Researcher: An arginine on a helix lies where the antibody's heavy and light chains meet the target, an OmpH family outer membrane protein from Sporomusaceae.

The target sequence is: MKWSACFKAYFTALALALCLSLPGTAAAAELPVGVVDIMYVINNHPDVAQANAALQTEQTQLRQEFTTKSAGLSDQDKQALDQQLGKQLAQKRQELFKPIADSIQVAMKAVADEKGFSLVIYKNSVALGGTDITLDVLQKLKK

The starting Fv, numbered sequentially along each chain, is: VH: QVQLVQSGAEVRKPGASVKVSCKASGDTIDDLDISWVRQAPGQGLEWMGGIIPLNFKINYAQAFQGRVTITANESTSTAYMELSSLRSEDTAIYYCARLTLLSYAGKYWGAGTLVTVSS VL: DIQMTQSPSTLSASIGDRVTITCRASEGIGSWLAWYQQKPGKAPKLLIYKASTRQSGAPSRFSGSGSGTDFTLTISSLQPDDFATYYCQQDHSTTLTFGGGTKLEIK

Modelled complex:
Amino acid sequence: MKWSACFKAYFTALALALCLSLPGTAAAAELPVGVVDIMYVINNHPDVAQANAALQTEQTQLRQEFTTKSAGLSDQDKQALDQQLGKQLAQKRQELFKPIADSIQVAMKAVADEKGFSLVIYKNSVALGGTDITLDVLQKLKK
Amino acid sequence: QVQLVQSGAEVRKPGASVKVSCKASGDTIDDLDISWVRQAPGQGLEWMGGIIPLNFKINYAQAFQGRVTITANESTSTAYMELSSLRSEDTAIYYCARLTLLSYAGKYWGAGTLVTVSS
Amino acid sequence: DIQMTQSPSTLSASIGDRVTITCRASEGIGSWLAWYQQKPGKAPKLLIYKASTRQSGAPSRFSGSGSGTDFTLTISSLQPDDFATYYCQQDHSTTLTFGGGTKLEIK
Repeated sequence: MKWSACFKAYFTALALALCLSLPGTAAAAELPVGVVDIMYVINNHPDVAQANAALQTEQTQLRQEFTTKSAGLSDQDKQALDQQLGKQLAQKRQELFKPIADSIQVAMKAVADEKGFSLVIYKNSVALGGTDITLDVLQKLKK
Repeated sequence: QVQLVQSGAEVRKPGASVKVSCKASGDTIDDLDISWVRQAPGQGLEWMGGIIPLNFKINYAQAFQGRVTITANESTSTAYMELSSLRSEDTAIYYCARLTLLSYAGKYWGAGTLVTVSS
Repeated sequence: DIQMTQSPSTLSASIGDRVTITCRASEGIGSWLAWYQQKPGKAPKLLIYKASTRQSGAPSRFSGSGSGTDFTLTISSLQPDDFATYYCQQDHSTTLTFGGGTKLEIK
């Protein structure tokens, strides 16, 4: 769940903020809901290629570090080193993708405001309904 | 300790689609990247695709590009693999496996889901 | 995709034997190779990762070696529980690949 946990941490706040601003008596038909495919937006974000390249560099460095430092270690110490370096890679992934996540959050809010949506939900949490704004969000991120 | 619980066996006709689920329990949010691996009767292991700890892009084996869709639902800790345009050759056991972060090795495995494709 | 060639495809051995299984990559993969054991009707079980690092719980009679393109799994003294199929898998690339497997049978 590492990439899911990373996305979950960055993308949940916008939906709650939009929900809390609604009047309590609005008719259900007048409270349109946006649905966003967050993975599609991330993978087509204008900065994702640069972030992926930097992450690849970090992964290569950490794999080389394991090779160098694991020589002569017991199996238990190799396993501990693997876990330590894996956590460093995960932290770097979060650092590289935080700006991307922040920009998507801004873009989702802008699209929701333009369309008068009170709530934006991730597509993977929706069984039925809502207006898909995935491409609108991507359009806000371009140029 | 992580456990991966897969959905039950499926029977499909050629041309249909199938969606197999893999629910992680006992989960730590860190270190959960899922691969999908199948095994036809009497055959070896075949990697289909997965979420690799290196990037957020889902990687697919070339043989399955265009037919496999891998998704996840974070709120239920569940990964999904959907295989479309089924053929009899797709009859296999479908496994999910959780990868380690640095070495992409399958550390935890589901018990497998039998998918049978017959006319 | 990186091709993994595993040999032999079938191996007959007796309890107590030293067993060697090999795996060759179509290009250099450093040490990014895993070994799995699979018994009939069961999911694969990770034995060794990073060519030579034993997974927690793997018996000490299993050892892995090699780098670059040529890799070896060795069982120092074969036990009844070791009759299974063994697979290598490279994780050098983000498109993972398995070897064809080696079925280890009782002689």

What kind of evidence do we have?

Modeller: All structures and binding effects here are computed, with no laboratory measurements behind them.

Researcher: What does heavy serine 103 to histidine do in CDR-H3?

Modeller: It is expected to bind about as well, so the parent sequence stays. Serine only grazes target Arg63 and Asp82, whereas histidine rests against target Phe66 and hydrogen bonds to Asp82. The added contacts bring no clear benefit.

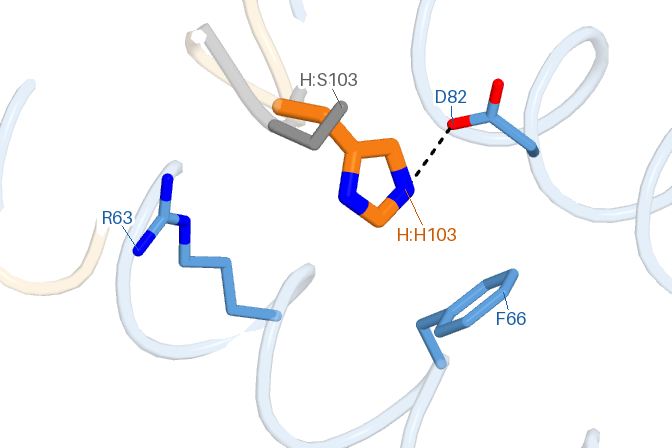
Heavy serine 103 (gray) to histidine (orange), with target Arg63, Phe66 and Asp82 in blue. Only one of the repeated predictions is pictured each time, with dashes for its possible hydrogen bonds; only those that persist from model to model count as bonds in the text.

Researcher: And heavy isoleucine 51 to valine, in CDR-H2?

Modeller: Predicted binding is essentially unchanged, and isoleucine stays. It only brushes target Trp3, so the shorter valine probably has little to lose.

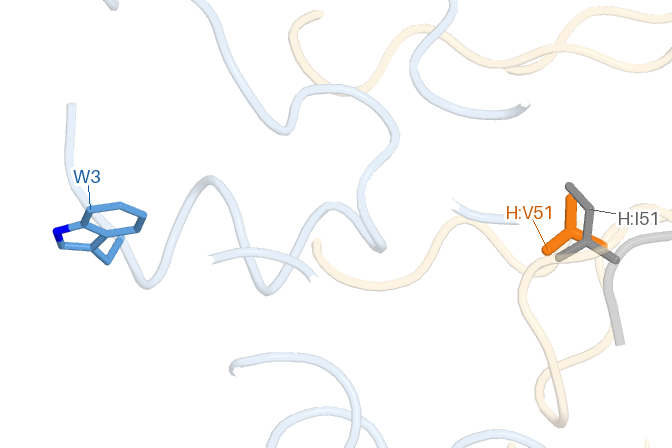
Heavy isoleucine 51 to valine, with target Trp3.

Researcher: What about light serine 52 to histidine, in CDR-L2?

Modeller: This is expected to be a comparable binder and is not kept. Both residues skim target Lys78, and histidine's added reach toward target Asp75 is marginal.

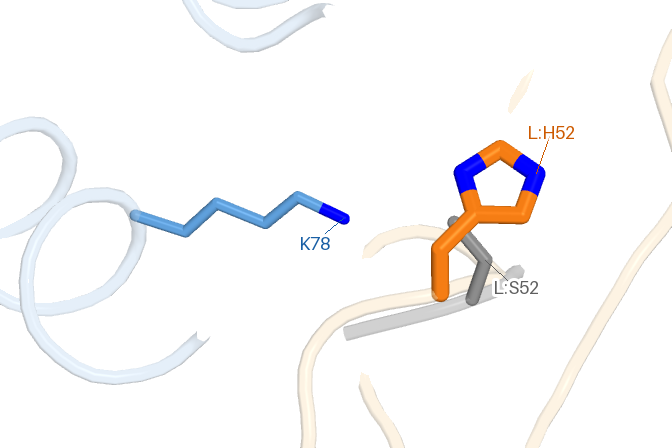
Light serine 52 to histidine, with target Lys78.

Researcher: How does heavy leucine 102 to lysine fare in CDR-H3?

Modeller: It is expected to be a far weaker binder. Leucine nestles against target Leu62, Arg63 and Leu85, with a backbone hydrogen bond to Arg63. The lysine candidate cannot be placed reliably, plausibly because a positive charge suits neither the leucines nor the arginine.

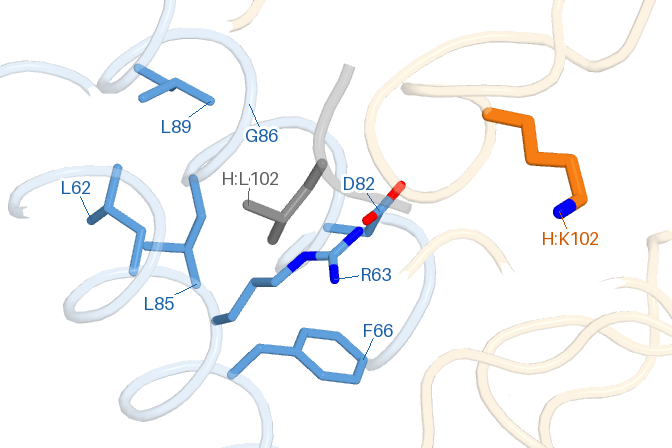
Heavy leucine 102 to lysine, overlaid on the parent pose, with target Leu62, Arg63 and Leu85.

Researcher: And heavy phenylalanine 56 to arginine, in CDR-H2?

Modeller: Expected binding is about the same, so the parent sequence stands. The ring's contacts, including target Trp3, Phe7, Ile42 and Phe97, give way to a positive charge near target Arg93. The contacts do not explain why this is tolerated.

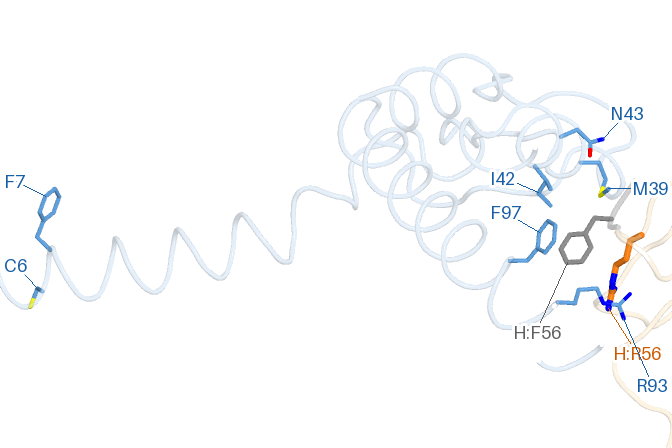
Heavy phenylalanine 56 to arginine, with target Phe7, Ile42, Arg93 and Phe97.

Researcher: What about its neighbour, heavy asparagine 55 to leucine?

Modeller: That is expected to be a stronger binder, and it becomes the parent sequence. Asparagine hardly reaches target Asn52 and Leu55. Leucine settles against target Ala51, Asn52 and Phe97, with a backbone hydrogen bond to Asn52, suggesting that this partly nonpolar surface welcomes a hydrophobic side chain. Heavy Leu102 also gains a backbone hydrogen bond to target Gln59.

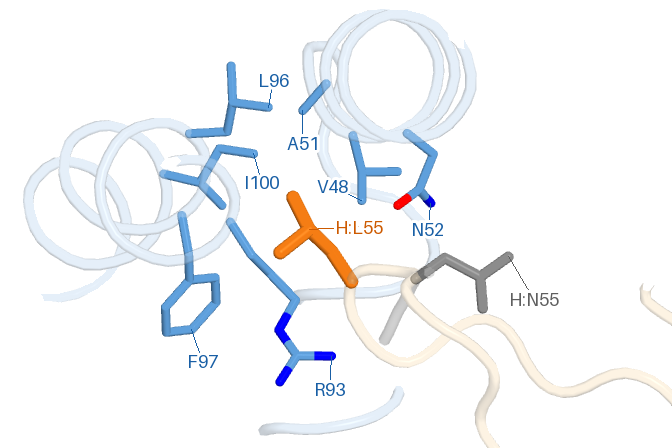
Heavy asparagine 55 to leucine, with target Ala51, Asn52 and Phe97.

Researcher: Suppose heavy leucine 102 to tyrosine joins light serine 52 to threonine and, in CDR-L3, light histidine 92 to leucine?

Modeller: A far weaker binder is expected, with no dependable placement. Both light positions are peripheral in the parent sequence, while heavy Leu102 fits among target Leu62, Arg63, Phe66 and Leu85. Tyrosine may be too bulky there, though its effect is not isolated.

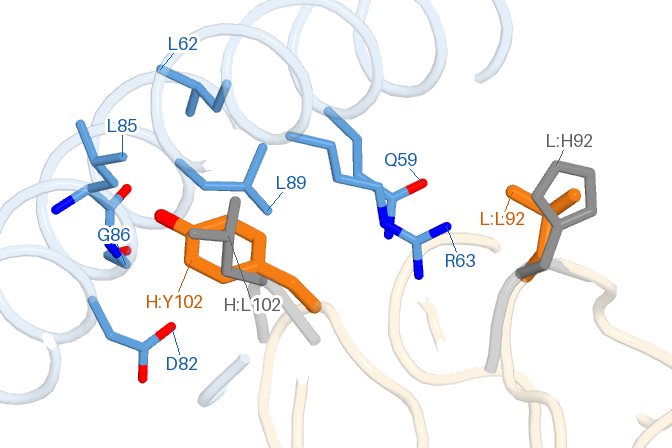
Heavy leucine 102 to tyrosine and light histidine 92 to leucine, with target Leu62, Arg63 and Leu85.

Researcher: What about heavy phenylalanine 56 to asparagine, heavy tyrosine 104 to arginine and light arginine 54 to leucine?

Modeller: This candidate is expected to bind far more weakly. Heavy Asn56 keeps target Phe97 but loses Met39 and Ile42. In CDR-H3, heavy Arg104 gives up tyrosine's hydrogen bond to target Gln59 and most contact with Arg63. In CDR-L2, light Leu54 cannot keep the salt bridge to target Asp75. Any of these losses could contribute.

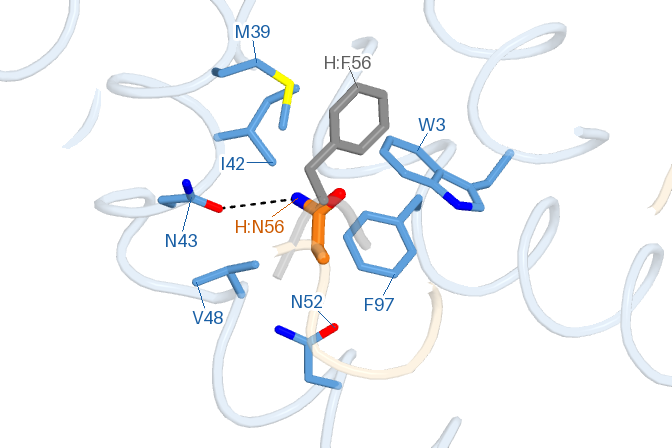
Heavy phenylalanine 56 to asparagine, with target Met39, Ile42 and Phe97.

Researcher: And heavy aspartate 31 to asparagine, light tryptophan 32 to arginine and light tyrosine 49 to leucine?

Modeller: Together they are expected to make a weaker binder. Heavy position 31, in CDR-H1, has no lasting contact either way. Light Arg32, in CDR-L1, lies against target Arg63 as tryptophan does, but brings a like charge. Light Leu49, in the framework, largely loses target Asp82. A new salt bridge from light Lys50 to that aspartate apparently cannot compensate.

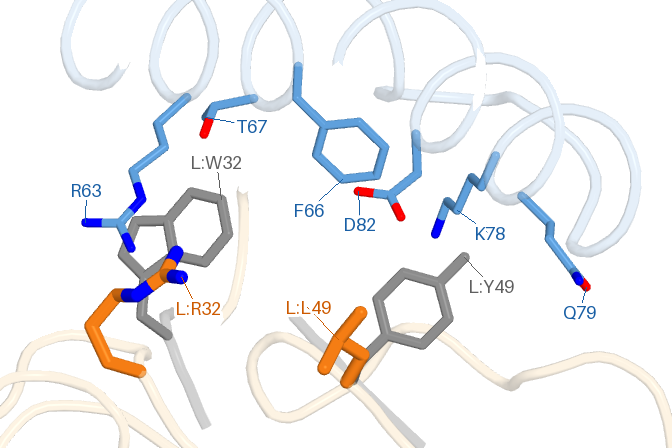
Light tryptophan 32 to arginine and tyrosine 49 to leucine, with target Arg63 and Asp82.

Researcher: What if the heavy chain takes aspartate 31 to asparagine, phenylalanine 56 to asparagine and leucine 102 to isoleucine?

Modeller: The result is expected to be a stronger binder and becomes the parent sequence. The pose shifts, with heavy Asn31 still off the interface. Heavy Asn56 trades the ring's hydrophobic partners for contact with target Trp3 and hydrogen bonds to target Asn52 and Arg93. Heavy Ile102 keeps leucine's packing partners and adds target Asp82 and Gly86, exchanging a backbone hydrogen bond to Gln59 for one to Asp82. Its branching may fit better, but no substitution earns the credit alone.

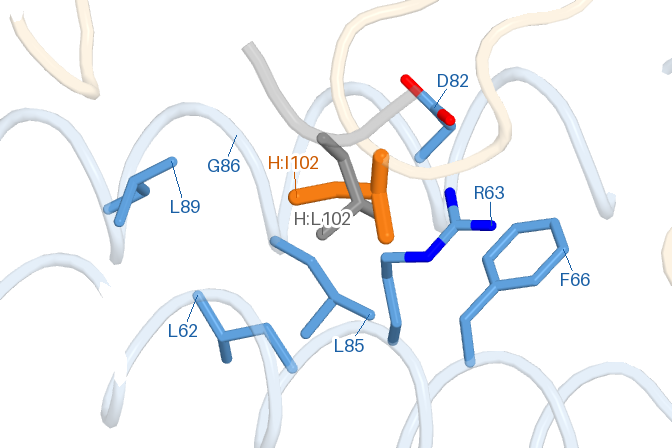
Heavy leucine 102 to isoleucine, with target Leu62, Arg63, Phe66, Asp82, Leu85 and Gly86.

Researcher: How about threonine 28 to serine, isoleucine 51 to proline and leucine 54 to isoleucine, all heavy?

Modeller: That is expected to be a far weaker binder, and its placement is uncertain. In the parent sequence, heavy Thr28 in CDR-H1 makes no stable contact, heavy Ile51 meets target Met1, and heavy Leu54 covers target Leu89 and Ala90. Proline or altered branching might distort CDR-H2.

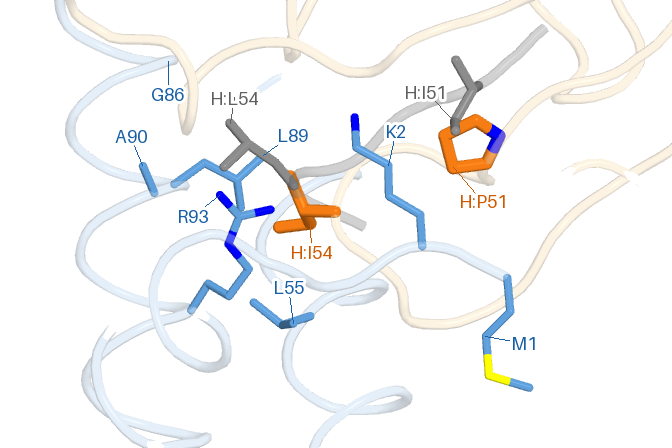
Heavy leucine 54 to isoleucine and isoleucine 51 to proline, with target Met1, Leu89 and Ala90.

Researcher: And heavy isoleucine 29 to leucine, heavy tyrosine 104 to threonine and light arginine 54 to leucine?

Modeller: Again the expectation is a far weaker binder, without a trustworthy pose. Heavy Ile29, in CDR-H1, and light Arg54 have little or no target contact in this parent sequence. Suspicion therefore falls on losing heavy Tyr104's reach to target Gln59 and Arg63, although indirect effects remain possible.

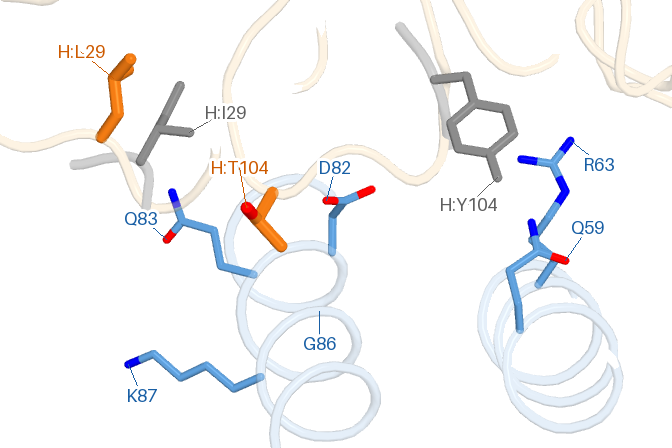
Heavy tyrosine 104 to threonine and isoleucine 29 to leucine, overlaid on the parent pose, with target Gln59 and Arg63.

Researcher: What does heavy leucine 101 to serine do in CDR-H3?

Modeller: By itself it is expected to make a far weaker binder. The backbone hydrogen bond to target Asp82 survives, but packing moves from target Gly86 to Asp82. The pose shifts, and heavy Lys107 loses its salt bridge to target Asp75. Leucine probably fills space over the glycine that serine cannot.

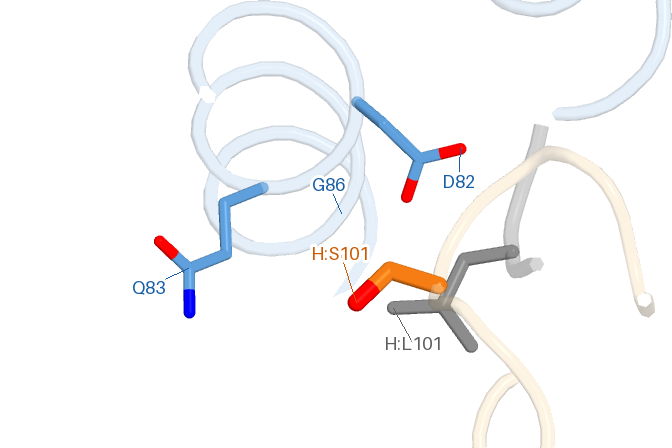
Heavy leucine 101 to serine, with target Asp82, Gln83 and Gly86.

Researcher: And beside it, heavy threonine 100 to serine?

Modeller: A weaker binder is expected. Serine hydrogen bonds to target Asp82, which threonine merely grazes, but the pose moves and heavy Asn56 loses target Trp3, Asn52 and Arg93. The local gain seems to cost more elsewhere.

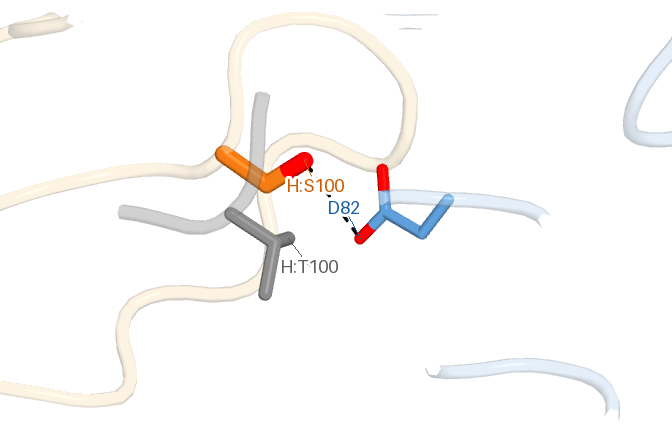
Heavy threonine 100 to serine, with target Asp82.

Researcher: What about heavy leucine 101 to arginine, tyrosine 104 to proline and tyrosine 108 to valine, all in CDR-H3?

Modeller: This candidate is expected to be a far weaker binder and finds no convincing pose. Heavy Tyr108 only skims target Gln79, but the other substitutions replace side chains that meet target Gly86, Gln59 and Arg63. Proline may also bend the loop, and these effects cannot be separated.

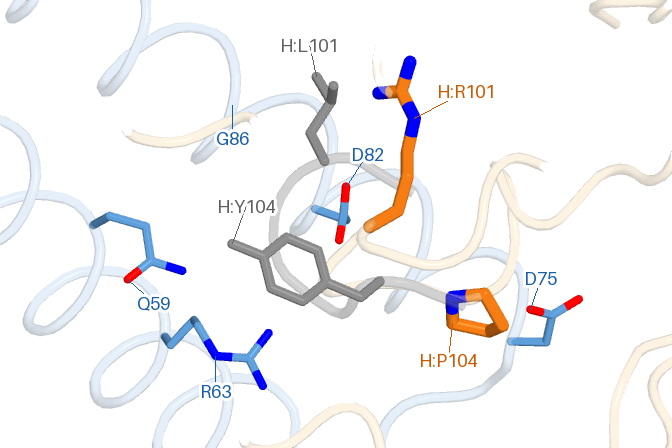
Heavy leucine 101 to arginine and tyrosine 104 to proline, overlaid on the parent pose, with target Gln59, Arg63 and Gly86.

Researcher: Which design comes out best?

Modeller: The one carrying heavy Asn31, Leu55, Asn56 and Ile102. It is expected to be a far stronger binder than the start, with moderate confidence in its modelled interface.

Its sequence is: VH: QVQLVQSGAEVRKPGASVKVSCKASGDTIDNLDISWVRQAPGQGLEWMGGIIPLLNKINYAQAFQGRVTITANESTSTAYMELSSLRSEDTAIYYCARLTLISYAGKYWGAGTLVTVSS VL: DIQMTQSPSTLSASIGDRVTITCRASEGIGSWLAWYQQKPGKAPKLLIYKASTRQSGAPSRFSGSGSGTDFTLTISSLQPDDFATYYCQQDHSTTLTFGGGTKLEIK

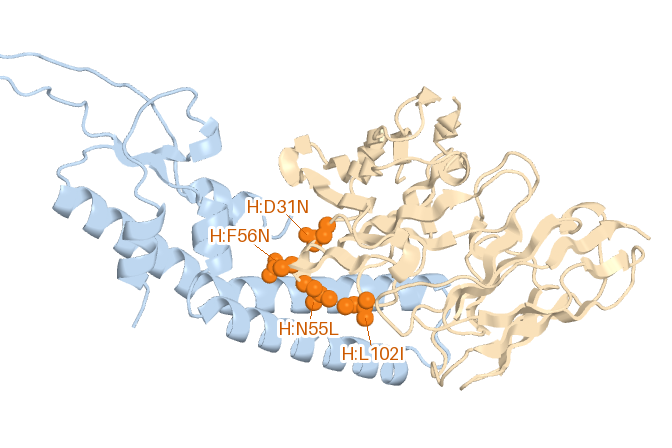
The final complex, with the target pale blue, the binder pale orange and side chains that differ from the start as orange spheres.

Researcher: So what does this target want from a binder?

Modeller: The predictions favor a CDR-H3 fitted against the helices bearing target Arg63 and Asp82. On the heavy chain, that means threonine at 100, leucine at 101, a branched hydrophobic residue at 102 and probably tyrosine at 104. In CDR-H2 they favor heavy Leu55, which ends up against target Leu55, Gln59 and Leu89, while heavy position 56 accepts varied chemistry. Light Trp32 and Tyr49 add aromatic contacts near target Arg63 and Asp75, and look worth keeping.

They disfavor lysine at heavy 102, serine at heavy 100 or 101 and, less certainly, proline in these loops. An extra hydrogen bond is no guarantee of stronger predicted binding, especially when other contacts loosen.